The target was an ArsR family transcriptional regulator from Burkholderiaceae.

Target sequence: MSFADRVLTALRADSQAMMTDLQLAKALGNADASKLSHHLLLLQDSGLVAKTATSGWRLTWAGHDRAEARSVA

Starting minibinder sequence: SLNRPVTEAERALLVRAVAEAVRRRLAGERVDPKDVFVRLYREEGLGSEREARDVARHAFDIELARELYSLWRELRAAA

In silico complex, binder last:
């Protein structure tokens, strides 16, 4: 599973609340902050995540659809 | 870009757009619920295509992304 897919999966699992960069890094096994920020910006550019008014991130509709398609039993 | 919450009328059309998109995708069409919403928005006389696109982008990307996807999943499962 790619790092980008792990980010989407983490957001999908906790979609009841927005996740900050720090919360995402922690959920991803203390992922490197620069690596995470880079991937979040790429995902945002692709329309799969959206940044909230502060520093939180959430899935767009397309992000939800992508994360579900990547889910394999 | 839209800088207000969607209205109740817009929300009702978003629900209809997701329902139609589910039905059409299950029938094998490659359909985007945003395009369905734009058509419905204009058919109801609510505004221009540009206004419809702004509402759809805001709803699907920001305000109602999770709610509309939950509806999508629910309707797909019920079919």
């Amino acid at each position: 599973m790619s790092f980008a897919d792990r980010v989407l999966t983490a957001l999908r699992a906790d979609s009841q609340a927005m996740m900050t960069d720090l919360q995402l890094a922690k959920a991803l096994g203390n992922a490197d902050a620069s690596k995470l920020s880079h991937h979040l910006l790429l995902l945002q550019d692709s329309g799969l995540v959206a940044k909230t008014a502060t520093s939180g991130w959430r899935l767009t509709w397309a992000g939800h659809d992508r994360a579900e398609a990547r889910s394999v039993a | 870009s839209l800088n207000r919450p969607v209205t109740e009328a817009e929300r009702a059309l978003l629900v209809r757009a997701v329902a139609e998109a589910v039905r059409r995708r299950l029938a094998g069409e490659r359909v985007d619920p945003k395009d369905v919403f734009v058509r419905l928005y204009r058919e109801e006389g609510l505004g221009s295509e540009r206004e419809a696109r702004d509402v759809a982008r805001h709803a699907f990307d920001i305000e109602l992304a999770r709610e509309l996807y939950s509806l999508w999943r629910e309707l797909r499962a019920a079919a």

All structures and binding effects described here were computed rather than measured, and would need to be confirmed by experiment.

The first step was R76F, in helix 4 of the binder, and its predicted consequence was much weaker binding. R76 had formed a salt bridge with target E68, whereas the phenylalanine variant could not be placed reliably on the target. A large hydrophobic ring may have been a poor neighbour for that acidic residue, but there was no dependable structure to show it. The starting design remained the parent sequence, the best so far and the basis for the next edit.

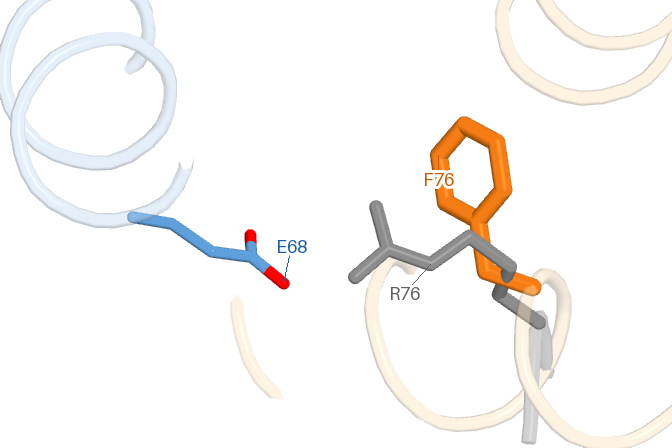
R76F beside target E68, with the old side chain in gray, the new one in orange and the target residue in blue. The close-ups each come from a single predicted structure, whose polar contacts are dashed; some don't hold up in repeat predictions, and the text doesn't count them.

The A65W/R66Y/W72V variant had sharply lower predicted affinity and was dropped. In the parent sequence, these helix 4 residues had rested against target T60, H64 and W61, respectively. The variant gave no trustworthy model of the complex, so crowding by the new rings could not be distinguished from the loss of the tryptophan.

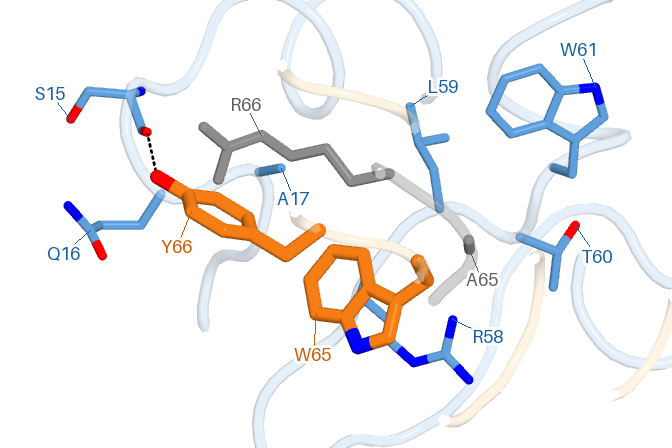
A65W and R66Y among target S15, Q16, A17, R58, L59, T60 and W61.

Relative to the parent sequence, W72Y greatly strengthened the modelled association with the target. Both the old and the new ring lay against target W61, but that tryptophan now also gained a contact with binder R25 and a hydrogen bond from the backbone of binder L68. The smaller aromatic side chain may have let the binder close around it more snugly. W72Y was carried forward.

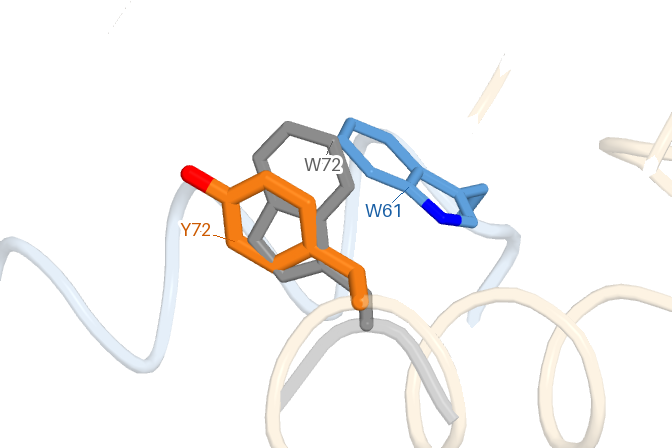
W72Y next to target W61.

Introducing R66H gave no appreciable shift in predicted binding. The arginine had leaned on target A17 in this parent sequence, while the histidine only grazed target S15, A17 and H64. Hydrogen bonds appeared from the binder's I62 backbone to target R58 and from binder Y69 to target D65, but the one from binder L68 was lost. These changes may have cancelled out, and R66 was retained.

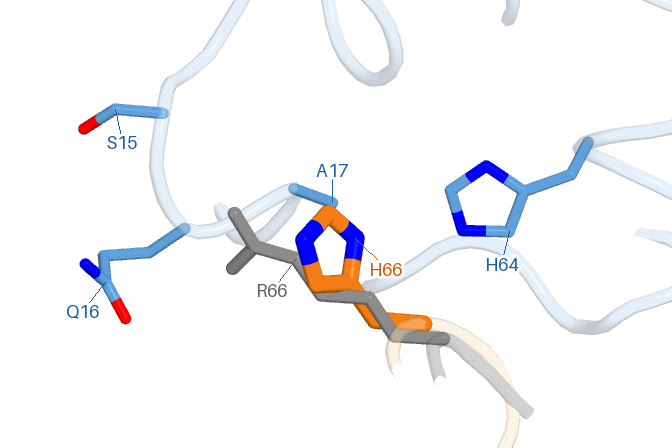
R66H with target S15, Q16, A17 and H64.

The computed consequence of I62G, in the binder loop between helices 3 and 4, was stronger binding. Neither isoleucine nor glycine made more than marginal contact with target R58. Further along the binder, R66 settled against target Q16 and H64, and Y69 gained a hydrogen bond to target D65. Removing a branched side chain and freeing the backbone plausibly helped helix 4 seat itself. I62G joined the parent sequence.

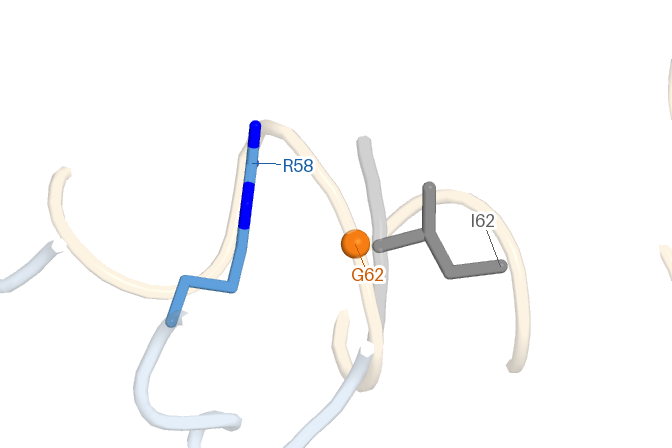
I62G near target R58.

On this new background, R66H was again predicted to be affinity-neutral. The histidine kept the arginine's contact with target Q16, exchanged target H64 for A17, and hydrogen-bonded to the backbone of target S15. Binder V18 and L68 came to rest against target W61, which lost its contact with binder R25 and its hydrogen bond from binder L68. Binder D61 also parted from target T60. The rearrangement brought no net benefit and was not adopted.

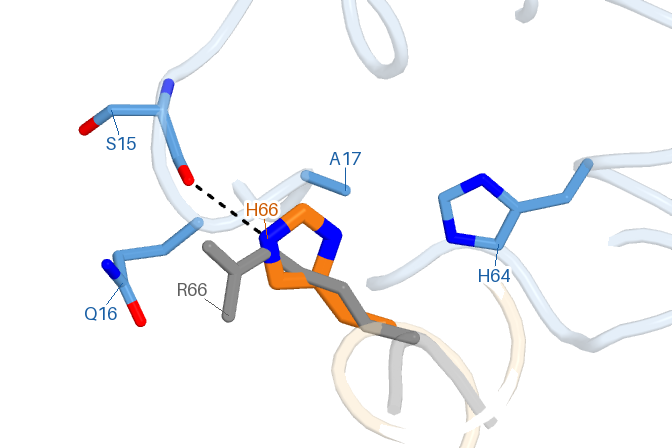
R66H in the G62 background, with target S15, Q16, A17 and H64.

Compared with the parent sequence, A9E left the modelled association essentially unaltered. Neither alanine nor glutamate at this helix 1 position made lasting contact with the target, so the added charge presumably had little to attract or repel. The edit was not kept.

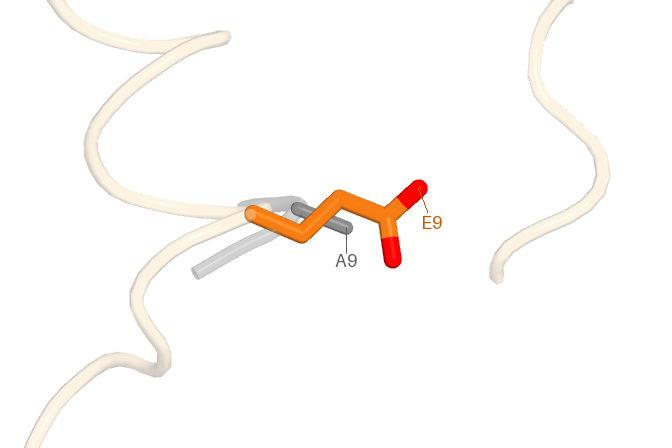
A9E on the binder, with no target residue close enough to be drawn.

Putting D61T into binder helix 3 brought a steep decline in predicted binding. Threonine sat against target T60 just as aspartate had, but the hydrogen bond from the binder's L68 backbone to target W61 disappeared. That bond had also been lost in neutral steps, so the contacts did not account for the size of the decline. The aspartate's charge or its effect on local backbone shape may have mattered, and D61 stayed.

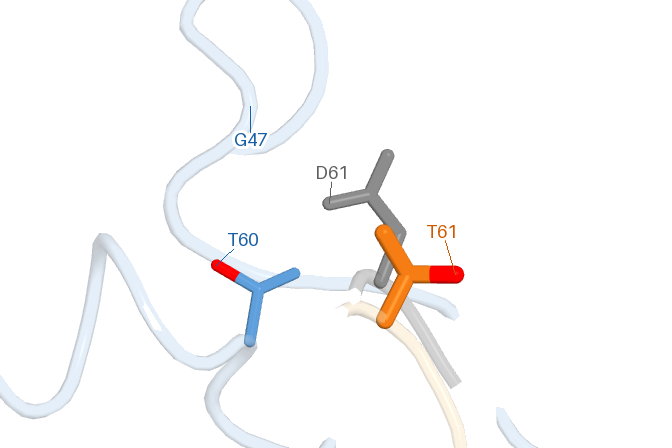
D61T near target G47 and T60.

R25I, in binder helix 1, resulted in far weaker computed binding and was rejected. The arginine had both lain along target W61 and formed a salt bridge with target D65. Isoleucine, shorter and uncharged, held no stable contact with the target, and the backbone hydrogen bond from binder L68 went too. The position appeared to need the reach and positive charge that arginine supplied.

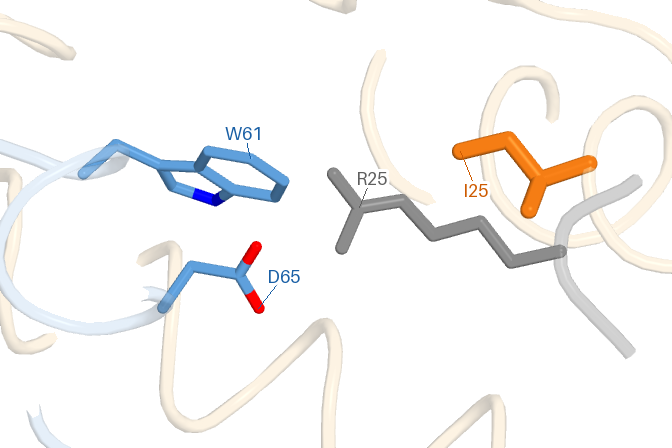
R25I with target W61 and D65.

In the modelled complex, Y69W was a strongly affinity-reducing edit. From binder helix 4, either ring touched target W61, H64, D65 and E68, but the hydrogen bond moved from target D65 to target E68. The bulkier indole may have fitted this closely surrounded site less well, and it could not offer a donor where the tyrosine hydroxyl had been. Y69 was retained.

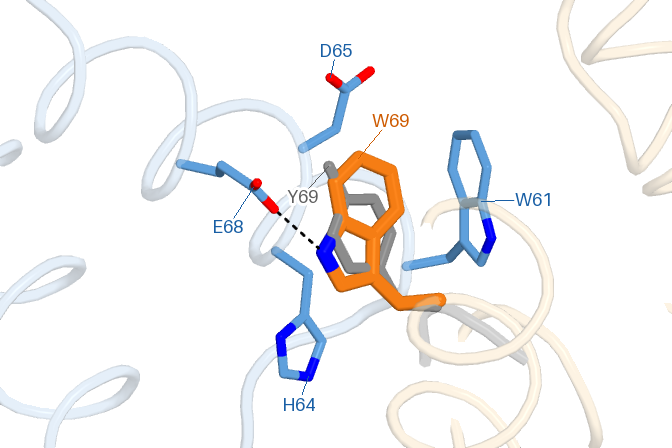
Y69W among target W61, H64, D65 and E68.

Against the parent sequence, F60L weakened the predicted association and was set aside. Both residues at this helix 3 position made a main-chain hydrogen bond with the backbone of target W61, and both nestled against that residue. With the same contacts in place, a likely explanation was that leucine offered the tryptophan less flat surface than an aromatic ring did.

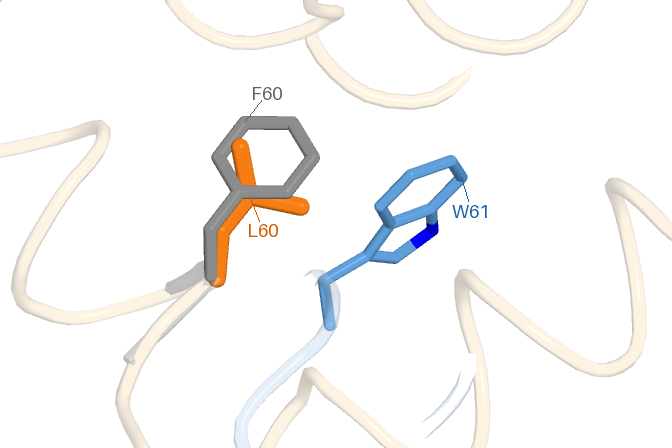
F60L beside target W61.

With L68Y in binder helix 4 came a large drop in computed binding. The leucine's backbone had hydrogen-bonded to target W61, whereas the tyrosine only brushed that residue. Binder Y69 gained a hydrogen bond to target E68, which did not compensate. The longer, more rigid side chain may have disturbed the fit around the tryptophan, and the edit was discarded.

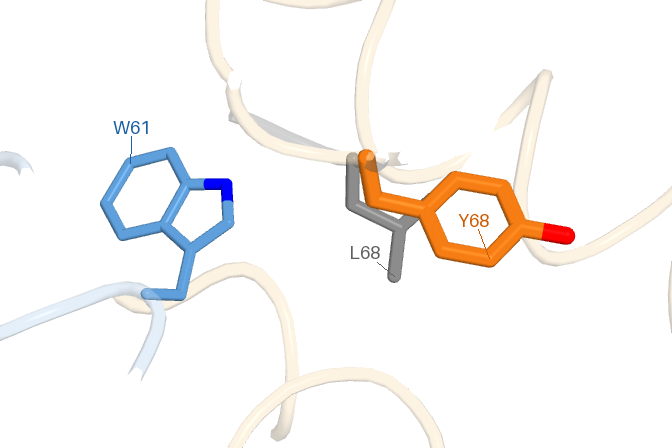
L68Y next to target W61.

The predicted effect of D61P was a severe loss of binding. Binder D61 had rested on target T60, and with proline there, no reliable bound arrangement emerged. Proline lacks a backbone NH and may have distorted helix 3. Since threonine had also fared badly, the position seemed to depend on something particular to aspartate, which was kept.

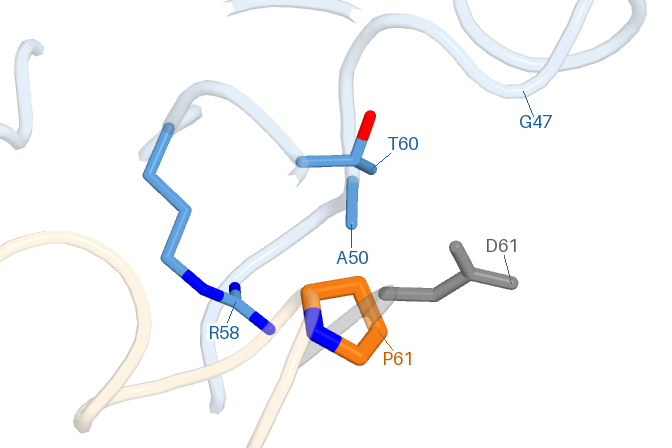
D61P with target G47, A50, R58 and T60.

The P33F variant showed greatly reduced affinity in the model and was not pursued. Proline and phenylalanine each contacted target W61 from binder helix 2, so the contacts alone did not explain the result. The compact proline may have suited the space beside the tryptophan, or helped to set the shape of its own helix.

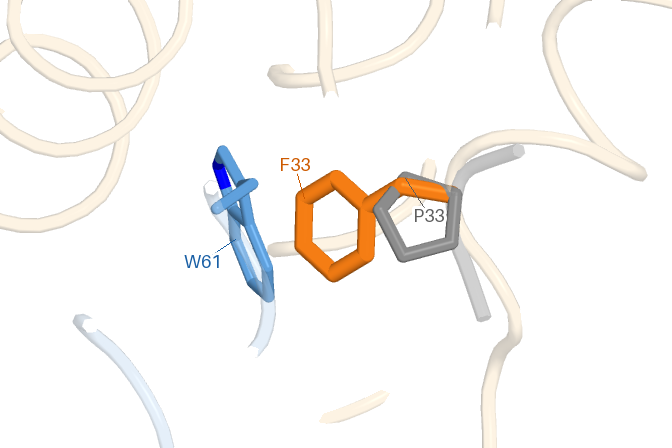
P33F beside target W61.

Relative to the parent sequence, A21V/E49D/R66H strengthened the predicted association, and all three edits were carried forward. In helix 1, V21 made a glancing contact with target W61 that alanine had lacked, while position 49 in helix 3 stayed out of contact. H66 again hydrogen-bonded to the backbone of target S15 and lay against target Q16 and A17.

As with R66H alone, binder V18 and L68 closed in on target W61, which lost its contact with binder R25 and its hydrogen bond from binder L68, and binder D61 left target T60. This time binder R73 also gained a hydrogen bond to target H64. Because R66H had been neutral by itself, the improvement presumably required at least one of the other edits, though neither was tested separately.

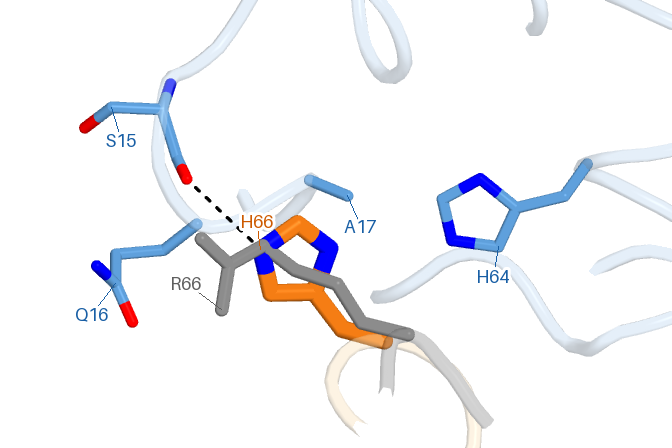
The R66H edit of A21V/E49D/R66H, with target S15, Q16, A17 and H64.

Introducing Y41I/F60Y/E74R produced no clear change in computed binding, and the parent sequence stood. Binder positions 41 and 74, in helices 2 and 4, had no persistent target contact before or after. Y60 preserved both the backbone hydrogen bond and the packing that phenylalanine had made with target W61. This was consistent with either aromatic ring serving there, although offsetting effects among the edits could not be excluded.

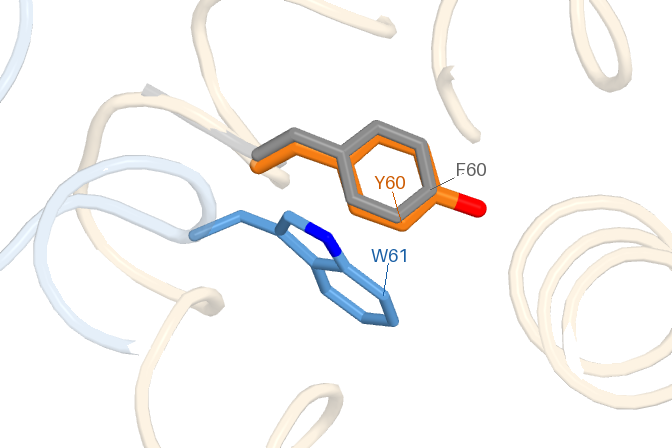
The F60Y edit next to target W61.

The consequence of F60R/G62A/R73A was much weaker predicted binding, and the set was rejected. In the parent sequence, F60 had engaged target W61, G62 had skimmed target R58, and R73 had bonded to target H64 and E68 despite the nearby positive charge of target R12. The variant's position on the target was too uncertain to interpret. Losing the ring, the loop flexibility or the salt bridge could each have contributed.

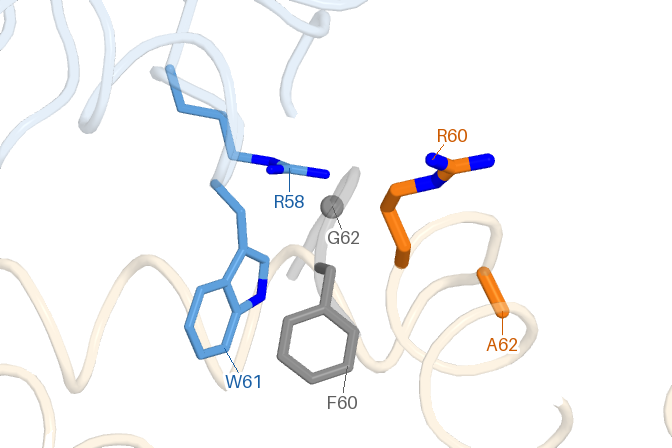
F60R and G62A with target R58 and W61.

For the modelled complex, Y72D was an affinity-reducing edit and was not kept. The tyrosine had pressed against target W61, which the aspartate scarcely reached. Binder V21 took over from V18 in packing against that tryptophan, and binder H66 shifted from target Q16 and A17 to target H64. A short, charged side chain was probably a poor substitute for a ring against this largely nonpolar surface.

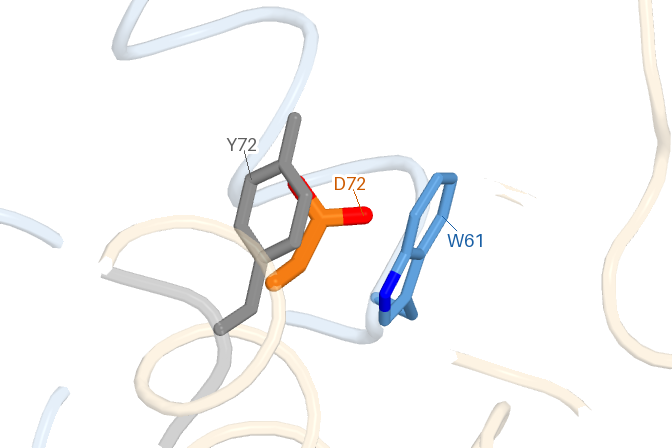
Y72D beside target W61.

Compared with the parent sequence, R76K left the predicted association about the same and was not adopted. Lysine did not maintain the salt bridge to target E68, and binder R73 lost its hydrogen bond to target H64. The bridge from position 76 therefore looked dispensable here, perhaps because binder R73 paired with the same glutamate. This suggested that R76F, though made on an earlier background, had suffered from more than the loss of that bridge.

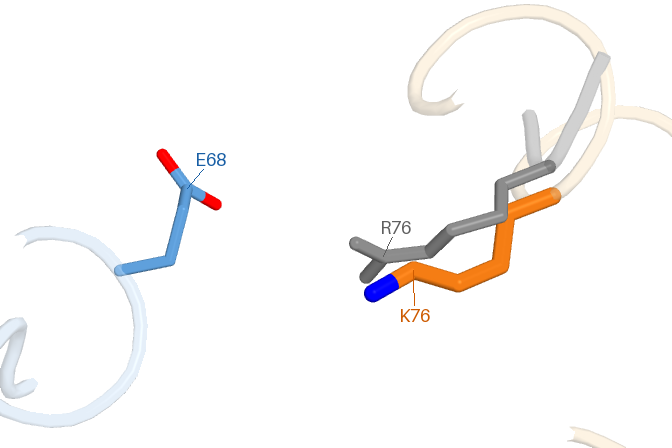
R76K near target E68.

The best design overall carried A21V/E49D/I62G/R66H/Y72 in place of the starting residues, the last of these arising from W72Y. It was predicted to bind far better than the starting design, and its interface was modelled with confidence.

Final sequence: SLNRPVTEAERALLVRAVAEVVRRRLAGERVDPKDVFVRLYREEGLGSDREARDVARHAFDGELAHELYSLYRELRAAA

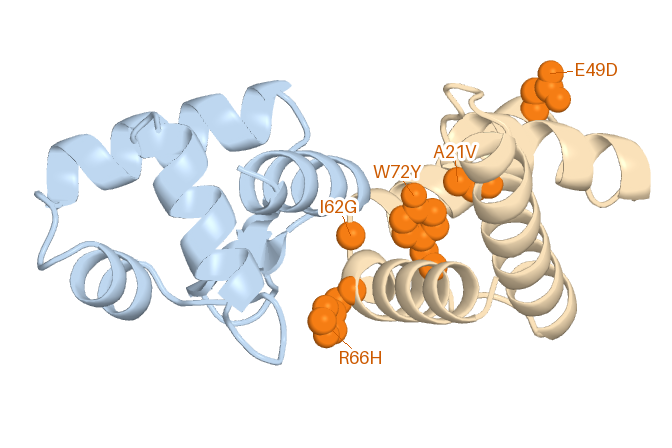
The whole final complex, with the target in pale blue, the binder in pale orange and the side chains that differ from the start as orange spheres.

Above all, the predictions favored a binder that enclosed target W61 with side chains of well-matched size, here V18, P33, F60, L68, Y69 and Y72. Tyrosine was the best residue tried at binder position 72, and position 60, which also hydrogen-bonded to the target backbone, did best with an aromatic ring. Extra bulk in this cluster was costly, as in P33F, L68Y and Y69W, and so, to a lesser degree, was giving up a ring in F60L or Y72D.

Around that core, the predictions favored polar partners for the target's acidic residues: binder R25 and Y69 for target D65, and binder R73 and R76 for target E68. Binder position 76 tolerated lysine, whereas hydrophobic replacements at 25 or 76 were best avoided. Near the turn into helix 4, the preferred binder had aspartate rather than threonine or proline at 61 and glycine at 62. It retained a small alanine at 65 against target T60, and accepted either histidine or arginine at 66 facing the target's S15–A17 loop.